Mutating a nanobody against a bacterial ubiquinone biosynthesis O-methyltransferase

Target sequence: MNFLNYKTIDYPDIIIDETPIAETFDIILAEQVWEHLKYPRRGAVNCLKMLNPGGYLMITTPFLVRRHPHPTDCTRWTDEGLKYFLEDAGFPLENISVGSWGNLGAVISNLTQWVEYDRSHNAVHPLTNDPLFPIAVWALAKKA

Starting nanobody: EVQLVESGGGLVQAGGSLRLSCVASGITDGLLAMAWYRQPPGNERDWVATIFMDATIYADSVKGRFTVSRDNAKNTLYLQMNSLEPEDTATYYCWDILRRIWGQGTLVTVSS

In silico complex, binder last:
């Protein structure tokens, strides 16, 4: 199998919970999209339909950062919550890996010093990771 | 501007090992979503491995023999290749998934 067919979902350019794409892909990347979706389960089901068998959905989404509507800010998950959210959407539980990144210092810094709308798509302070204080969570889910 | 430069390729006997490096410049946020691809002579590029955050996934043909890793302090992605077979002969490329940037490639030749 050749994993050359990637699709990146960029909110608001593609609102995956409203307008699924007819094409299928081997890898779908949705970085910092999910907190904006009004109906994230529909989005997850649509992504599952858009994957070829054996394909992967890759997600990052914020947890311990202040609200940043653009224009919506709807849902935050722990990494564990994201795992069961994806299972409920139809990904086999054994095919879901999750995790988090952040630490207490990074969380505090984001609360006191940053602008209301932080559009960061990556870890801002990749120092030590403390899973008790995640700025963001991630998932990798394989379609059966 | 981000640039990716692979190195570590060369000639190796079947059963041998090589470690490839992909050094990234112009990075401000780390190597969070990266992949290795390979192009056998006269063939299309094939996916080899992906590292996404703390997760790694591998093509079936290399699983158990190849390991992808990264060193954020050096902005470097690695591919450790063990138990090499002649079928692993290819030019190996690193790929930054988010930025859609390829490296220049490094040639690996596995002799029987």

The site combined a largely hydrophobic set of target strands (Y6, L29, E31, Y56, M58, T60, W138, L140) with the N-terminal loop (F3, L4). The nanobody's CDR2 and CDR3 sat against the strands, its framework Y37 and W47 met the loop, and its CDR1 reached target N122. Numbering is sequential along each chain, not Kabat or IMGT.

All structures and binding effects here are model predictions, not experimental findings. Each step mutated the incumbent, meaning the best nanobody so far, and was compared with it.

1. F52→Y/M53→Q/R100→Q. In CDR2, F52 lay against target L29, M58, T60 and W138, and M53 against T60 and W138. CDR3's R100 grazed target T8. Taken as a whole, the variant was predicted to bind about as tightly as the incumbent, which stayed. In a shifted pose, Y52 hydrogen-bonded to target E31, T60 and the I59 backbone, Q53 to T60, and Q100 to Y6. Binder I97 left target Y6, so gains and losses may have cancelled.

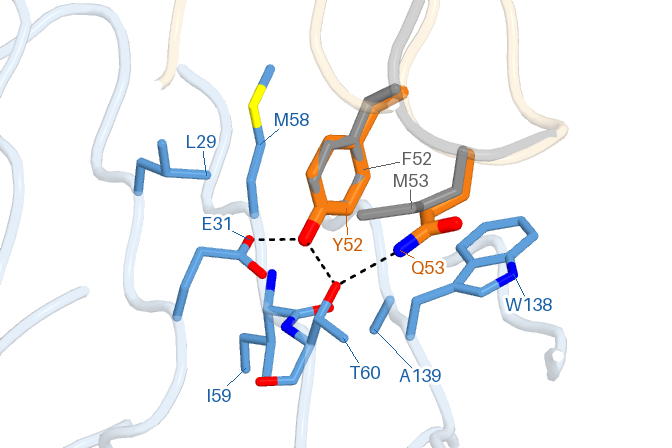
F52→Y and M53→Q near target E31, I59, T60 and W138, with old side chains gray, new ones orange and target residues blue. Only one of the repeated predictions is pictured each time, with dashes for its possible hydrogen bonds; the discussion ignores those that don't recur across predictions.

2. F52→L/L98→T/R100→G. Alongside F52 and R100, this changed CDR3's L98, which rested on target L29 and E31. For this variant, expected binding was on par with the incumbent's, and it was dropped. The pose moved, L52 touched only target M58 and L140, and G100 had no lasting contact. A hydrogen bond from T98 to target E31 perhaps made up for the lost ring.

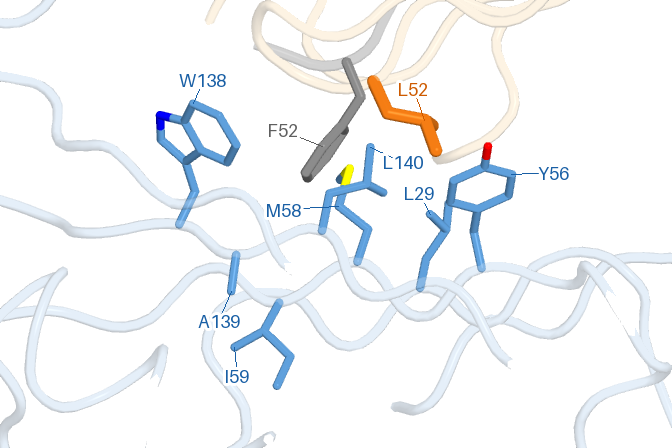
F52→L among target L29, M58, W138 and L140.

3. D29→S. CDR1's D29 touched and hydrogen-bonded to target N122. Here's what this did to the binder: it left predicted affinity about unchanged, so D29 stayed. Serine merely brushed target Y117, suggesting that the N122 bond was worth little.

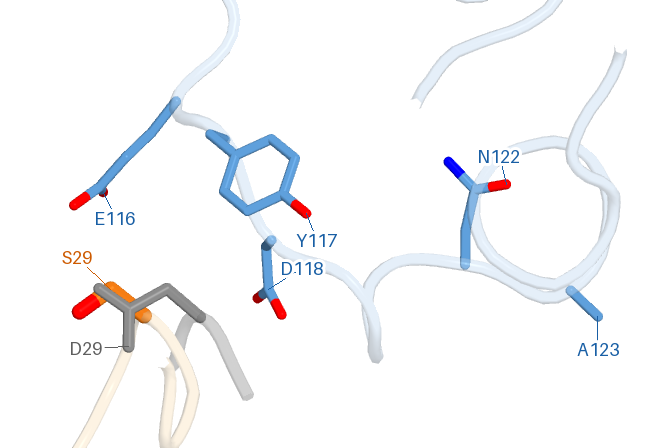
D29→S near target Y117 and N122.

4. A55→Y. CDR2's A55 nestled against target W138 and L140. Taken alone, the mutation was predicted to make binding far weaker, and it was discarded. No reliable pose emerged, leaving no contacts to interpret. Plausibly, a rigid ring could not fit where a methyl group had sat.

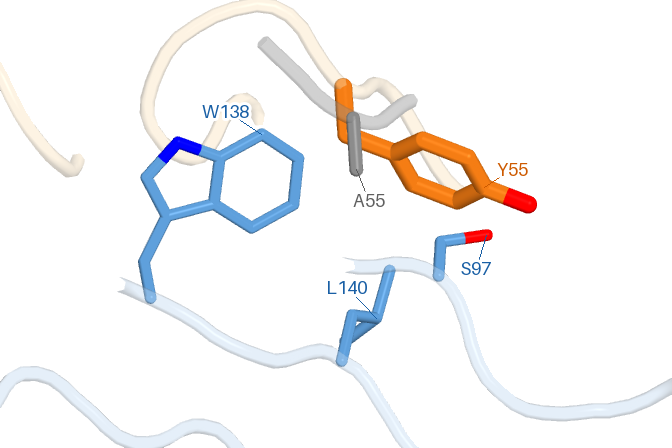
A55→Y with target S97, W138 and L140.

5. T50→L/F52→L/A55→F. CDR2's T50 skimmed target Y6 and M58, while F52 and A55 shared target W138. Expected binding was much weaker than the incumbent's, and the set was rejected. The model could not place this nanobody with confidence. Another ring at 55 was a reasonable suspect, though the mutations could not be separated.

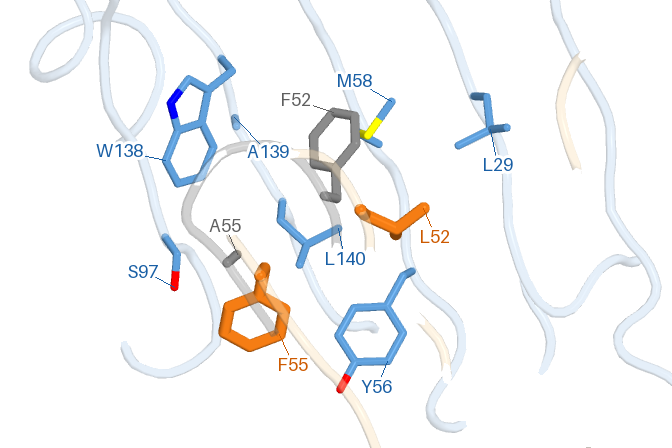
F52→L and A55→F with target L29, M58, W138 and L140.

6. D54→S. CDR2's D54 leaned on target W138. This left predicted affinity about where it was, and D54 stayed. Serine hardly reached W138, and binder A55 lost target L140. Neither the aspartate's charge nor its contact seemed essential.

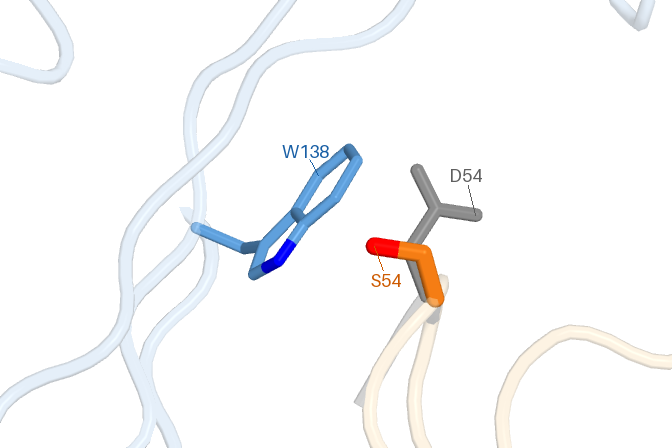
D54→S beside target W138.

7. A55→L. This again replaced the methyl group against target W138 and L140. The variant was predicted to bind about as tightly as the incumbent, which kept its place. Leucine held both contacts and added target S97 and V98, but the pose shifted and binder F52 lost W138. A flexible side chain could apparently be accommodated, without net benefit.

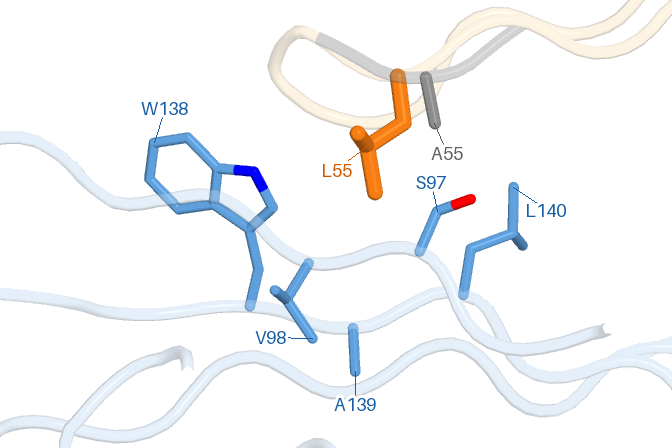
A55→L among target S97, V98, W138 and L140.

8. L98→I. CDR3's L98 lay against target L29 and E31. Expected binding matched the incumbent's, so leucine stayed. Isoleucine, which branches nearer the backbone, only grazed those residues, suggesting that snug hydrophobic contact mattered little here.

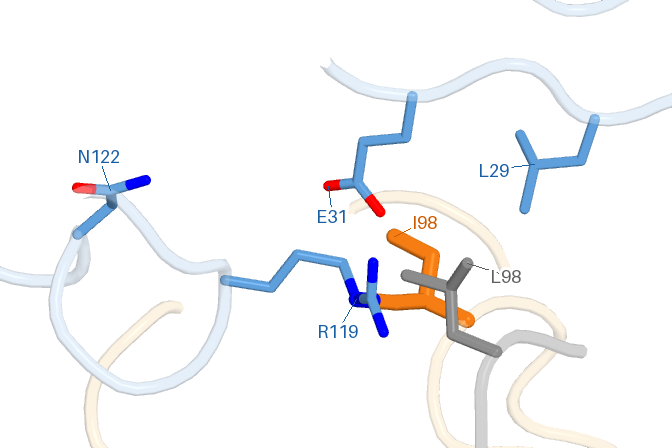
L98→I near target L29 and E31.

9. F52→W. The phenyl ring sat among target L29, M58, T60 and W138. The swap kept predicted affinity roughly level and was not adopted. Tryptophan gave up target W138, reached I59 and L140, and hydrogen-bonded to the A139 backbone. The larger ring seemed to trade contacts more than improve them.

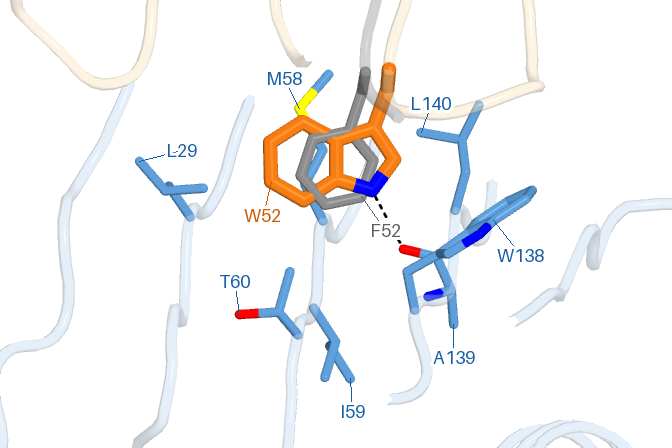
F52→W among target L29, M58, I59, A139 and L140.

10. I97→L. CDR3's I97 rested on target Y6. Taken alone, this variant was predicted to bind more tightly, and it became the incumbent. The pose shifted, L97's backbone hydrogen-bonded to target Y6, and binder W95 and R100 both settled against that tyrosine, while D29 left target N122. Moving the side-chain branch outward probably let CDR3 seat better along the Y6 strand.

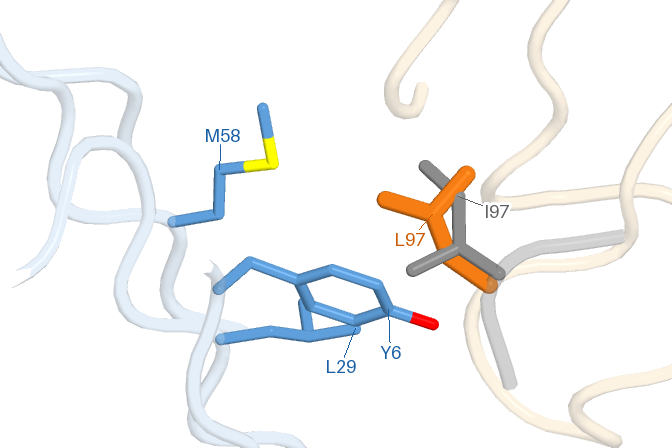
I97→L near target Y6, L29 and M58.

11. L32→K/M53→Q/L98→H. CDR1's L32 now had no persistent target contact, M53 touched target T60 and W138, and L98 touched L29 and E31. Expected binding was stronger than the incumbent's, and all three were carried forward. K32 made no lasting contact either, Q53 kept only W138, H98 brushed L29 and E31, and binder F52 lost W138. These contacts did not explain the gain, and no single mutation could be credited.

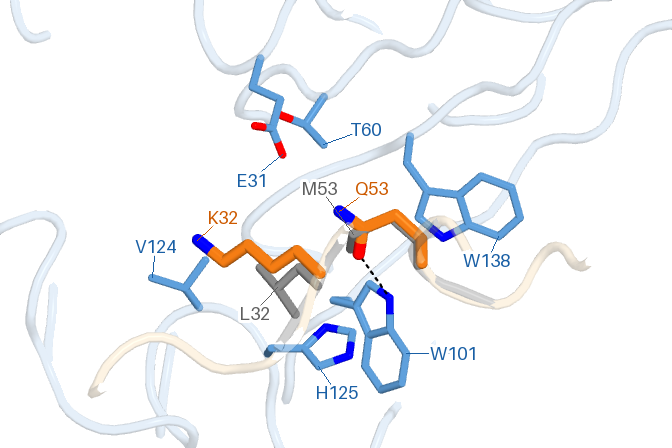
M53→Q and L32→K with target E31, T60, H125 and W138.

12. F52→Y. In the incumbent, F52 lay against target L29, M58, I59 and T60. Here's what the added hydroxyl did: it raised predicted affinity, giving a new incumbent. Y52 touched target L29, E31, M58 and L140 and hydrogen-bonded to E31 and the I59 backbone. Tyrosine likely suited this spot by covering hydrophobic side chains while satisfying nearby polar groups. In step 1, the different background or accompanying mutations may have masked that benefit.

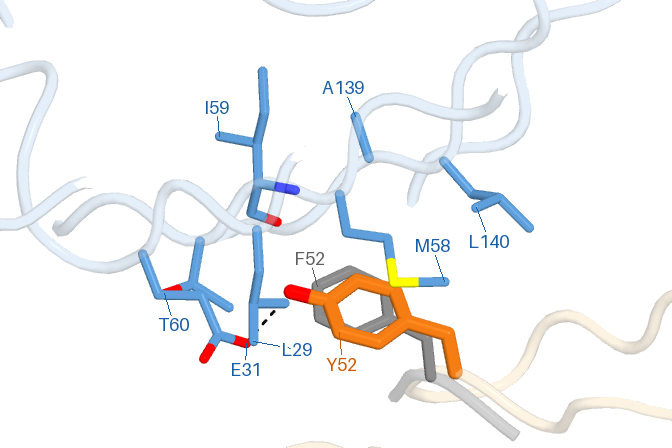
F52→Y among target L29, E31, M58, I59 and L140.

13. Y52→W. This replaced the tyrosine bonded to target E31 and the I59 backbone. The variant was predicted to bind less tightly, so Y52 stayed. Tryptophan spread onto target T60, W138 and A139 and still bonded to E31, but lacked the I59 bond. Binder A55, L97 and H98 also lost their contacts with target L140, M58 and E31, respectively. The extra bulk probably unsettled those neighbors.

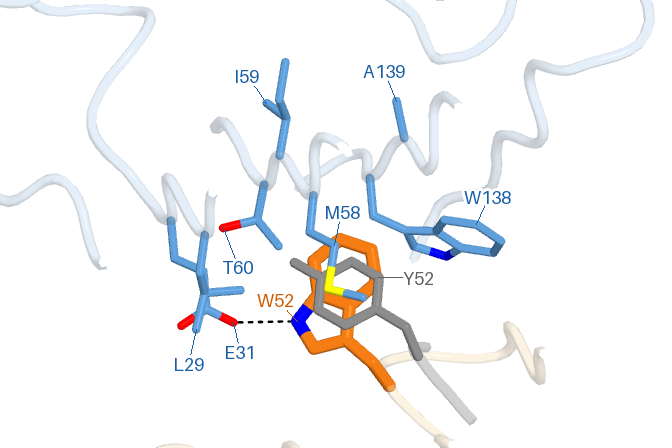
Y52→W among target E31, M58, I59, W138 and A139.

14. R100→N. By now CDR3's R100 lay along target Y6 and hydrogen-bonded to its backbone. Expected binding was far weaker than the incumbent's, and arginine was retained. The shorter asparagine scarcely reached Y6, and binder W95 lost its own hydrogen bond there. Replacing R100 had been tolerated in steps 1 and 2, probably because it had not yet engaged Y6.

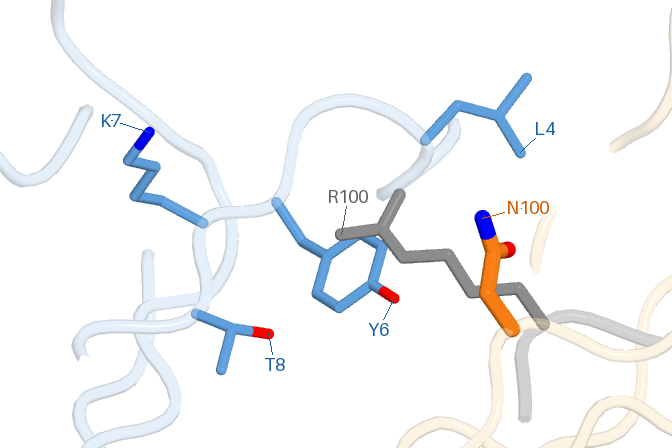
R100→N beside target Y6, K7 and T8.

15. T50→S. CDR2's T50 made only glancing contact with target M58. Removing its methyl group lowered predicted affinity, so threonine stayed. S50 grazed target F3 instead. Binder Y37 lost its hydrogen bond to the target N2 backbone, W95 lost its bond to Y6, and R100's bond moved from Y6's backbone to its side chain. T50 may have helped position these residues.

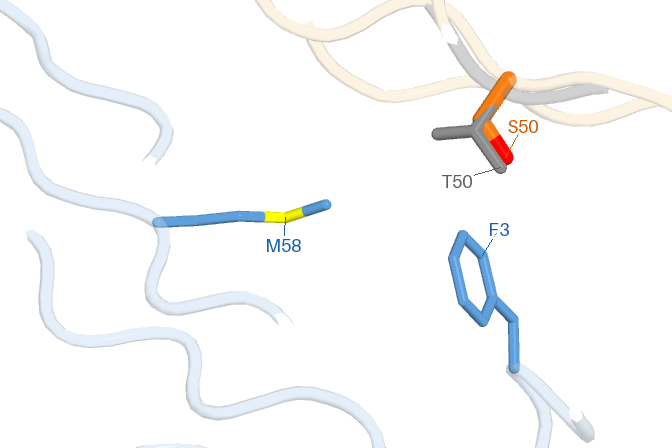
T50→S near target F3 and M58.

16. A55→L/I57→V/L97→E. A55 touched target W138 and L140, CDR2's I57 touched Y56, and L97 lay against Y6 and M58 with its backbone bonded to Y6. Together, the mutations were predicted to weaken binding greatly, and none was kept. In a different pose, L55 added target W101 and V57 added L140, while E97 bonded to T8 but lost M58 and the backbone bond to Y6. Since A55→L had been tolerated earlier, a charge at the hydrophobic position 97 was a plausible but unproven cause.

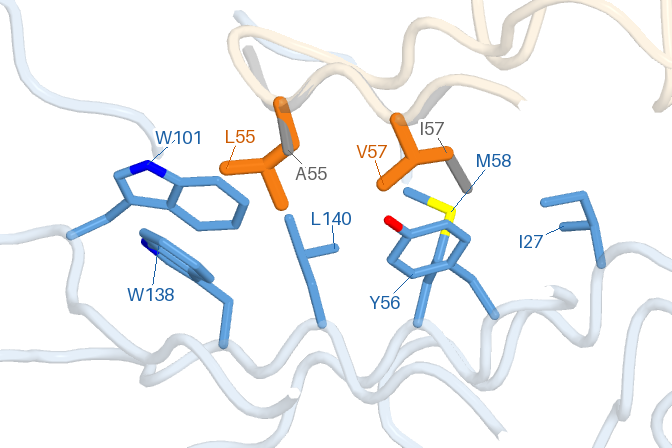
A55→L and I57→V near target Y56, W101, W138 and L140, with the old binder laid onto the new pose.

17. R100→L. This replaced the arginine that lay along target Y6 and bonded to its backbone. Expected binding was weaker than the incumbent's, and R100 stayed. Leucine still touched Y6, but its side chain could not hydrogen-bond, and binder W95's bond to Y6 disappeared too. The loss was smaller than with asparagine, suggesting that arginine contributed both nonpolar contact and a polar tip.

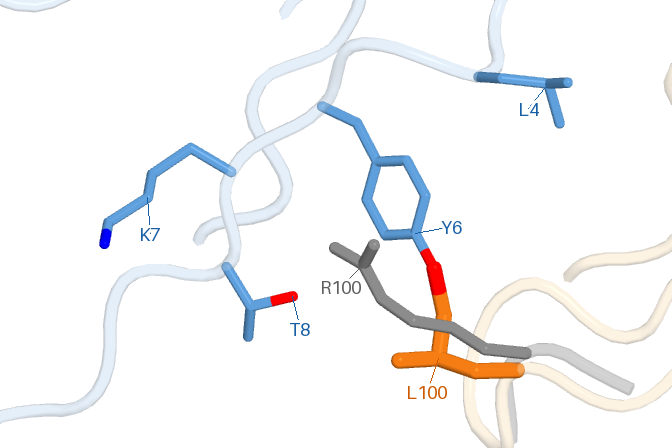
R100→L beside target Y6, K7 and T8.

The best design overall came from step 12 and carried L32→K/F52→Y/M53→Q/I97→L/L98→H. It was predicted to bind far more tightly than the starting nanobody, with a confidently modelled interface.

Final sequence: EVQLVESGGGLVQAGGSLRLSCVASGITDGLKAMAWYRQPPGNERDWVATIYQDATIYADSVKGRFTVSRDNAKNTLYLQMNSLEPEDTATYYCWDLHRRIWGQGTLVTVSS

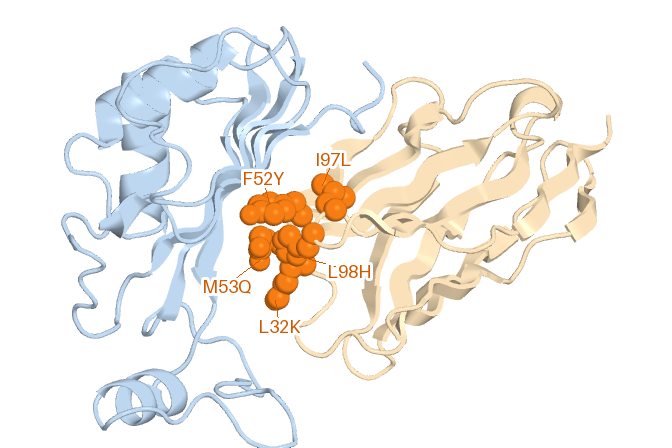
The final complex, with the target pale blue, the binder pale orange and side chains that differ from the start as orange spheres.

For this target, the predictions favored a binder anchored at two places. At target Y6, they favored leucine at 97, a long hydrogen-bond donor (arginine) at 100, and the bond from W95. At target L29, E31 and M58, they favored tyrosine at 52, with a ring for the hydrophobic surface and a hydroxyl for the polar groups. H98 also bonded to target E31 in the final model, though its contribution was never isolated.

Around those anchors, binder Y37, W47 and W102 covered the target's N-terminal loop, I57 met target Y56, and Q53, D54 and A55 lined target W138. Alanine was enough at 55, threonine beat serine at 50, and CDR1's contact with target N122 looked dispensable.

The predictions argued against an aromatic ring at 55, tryptophan in place of Y52, asparagine or leucine at 100 once it had engaged target Y6, and, less certainly, an acid at 97.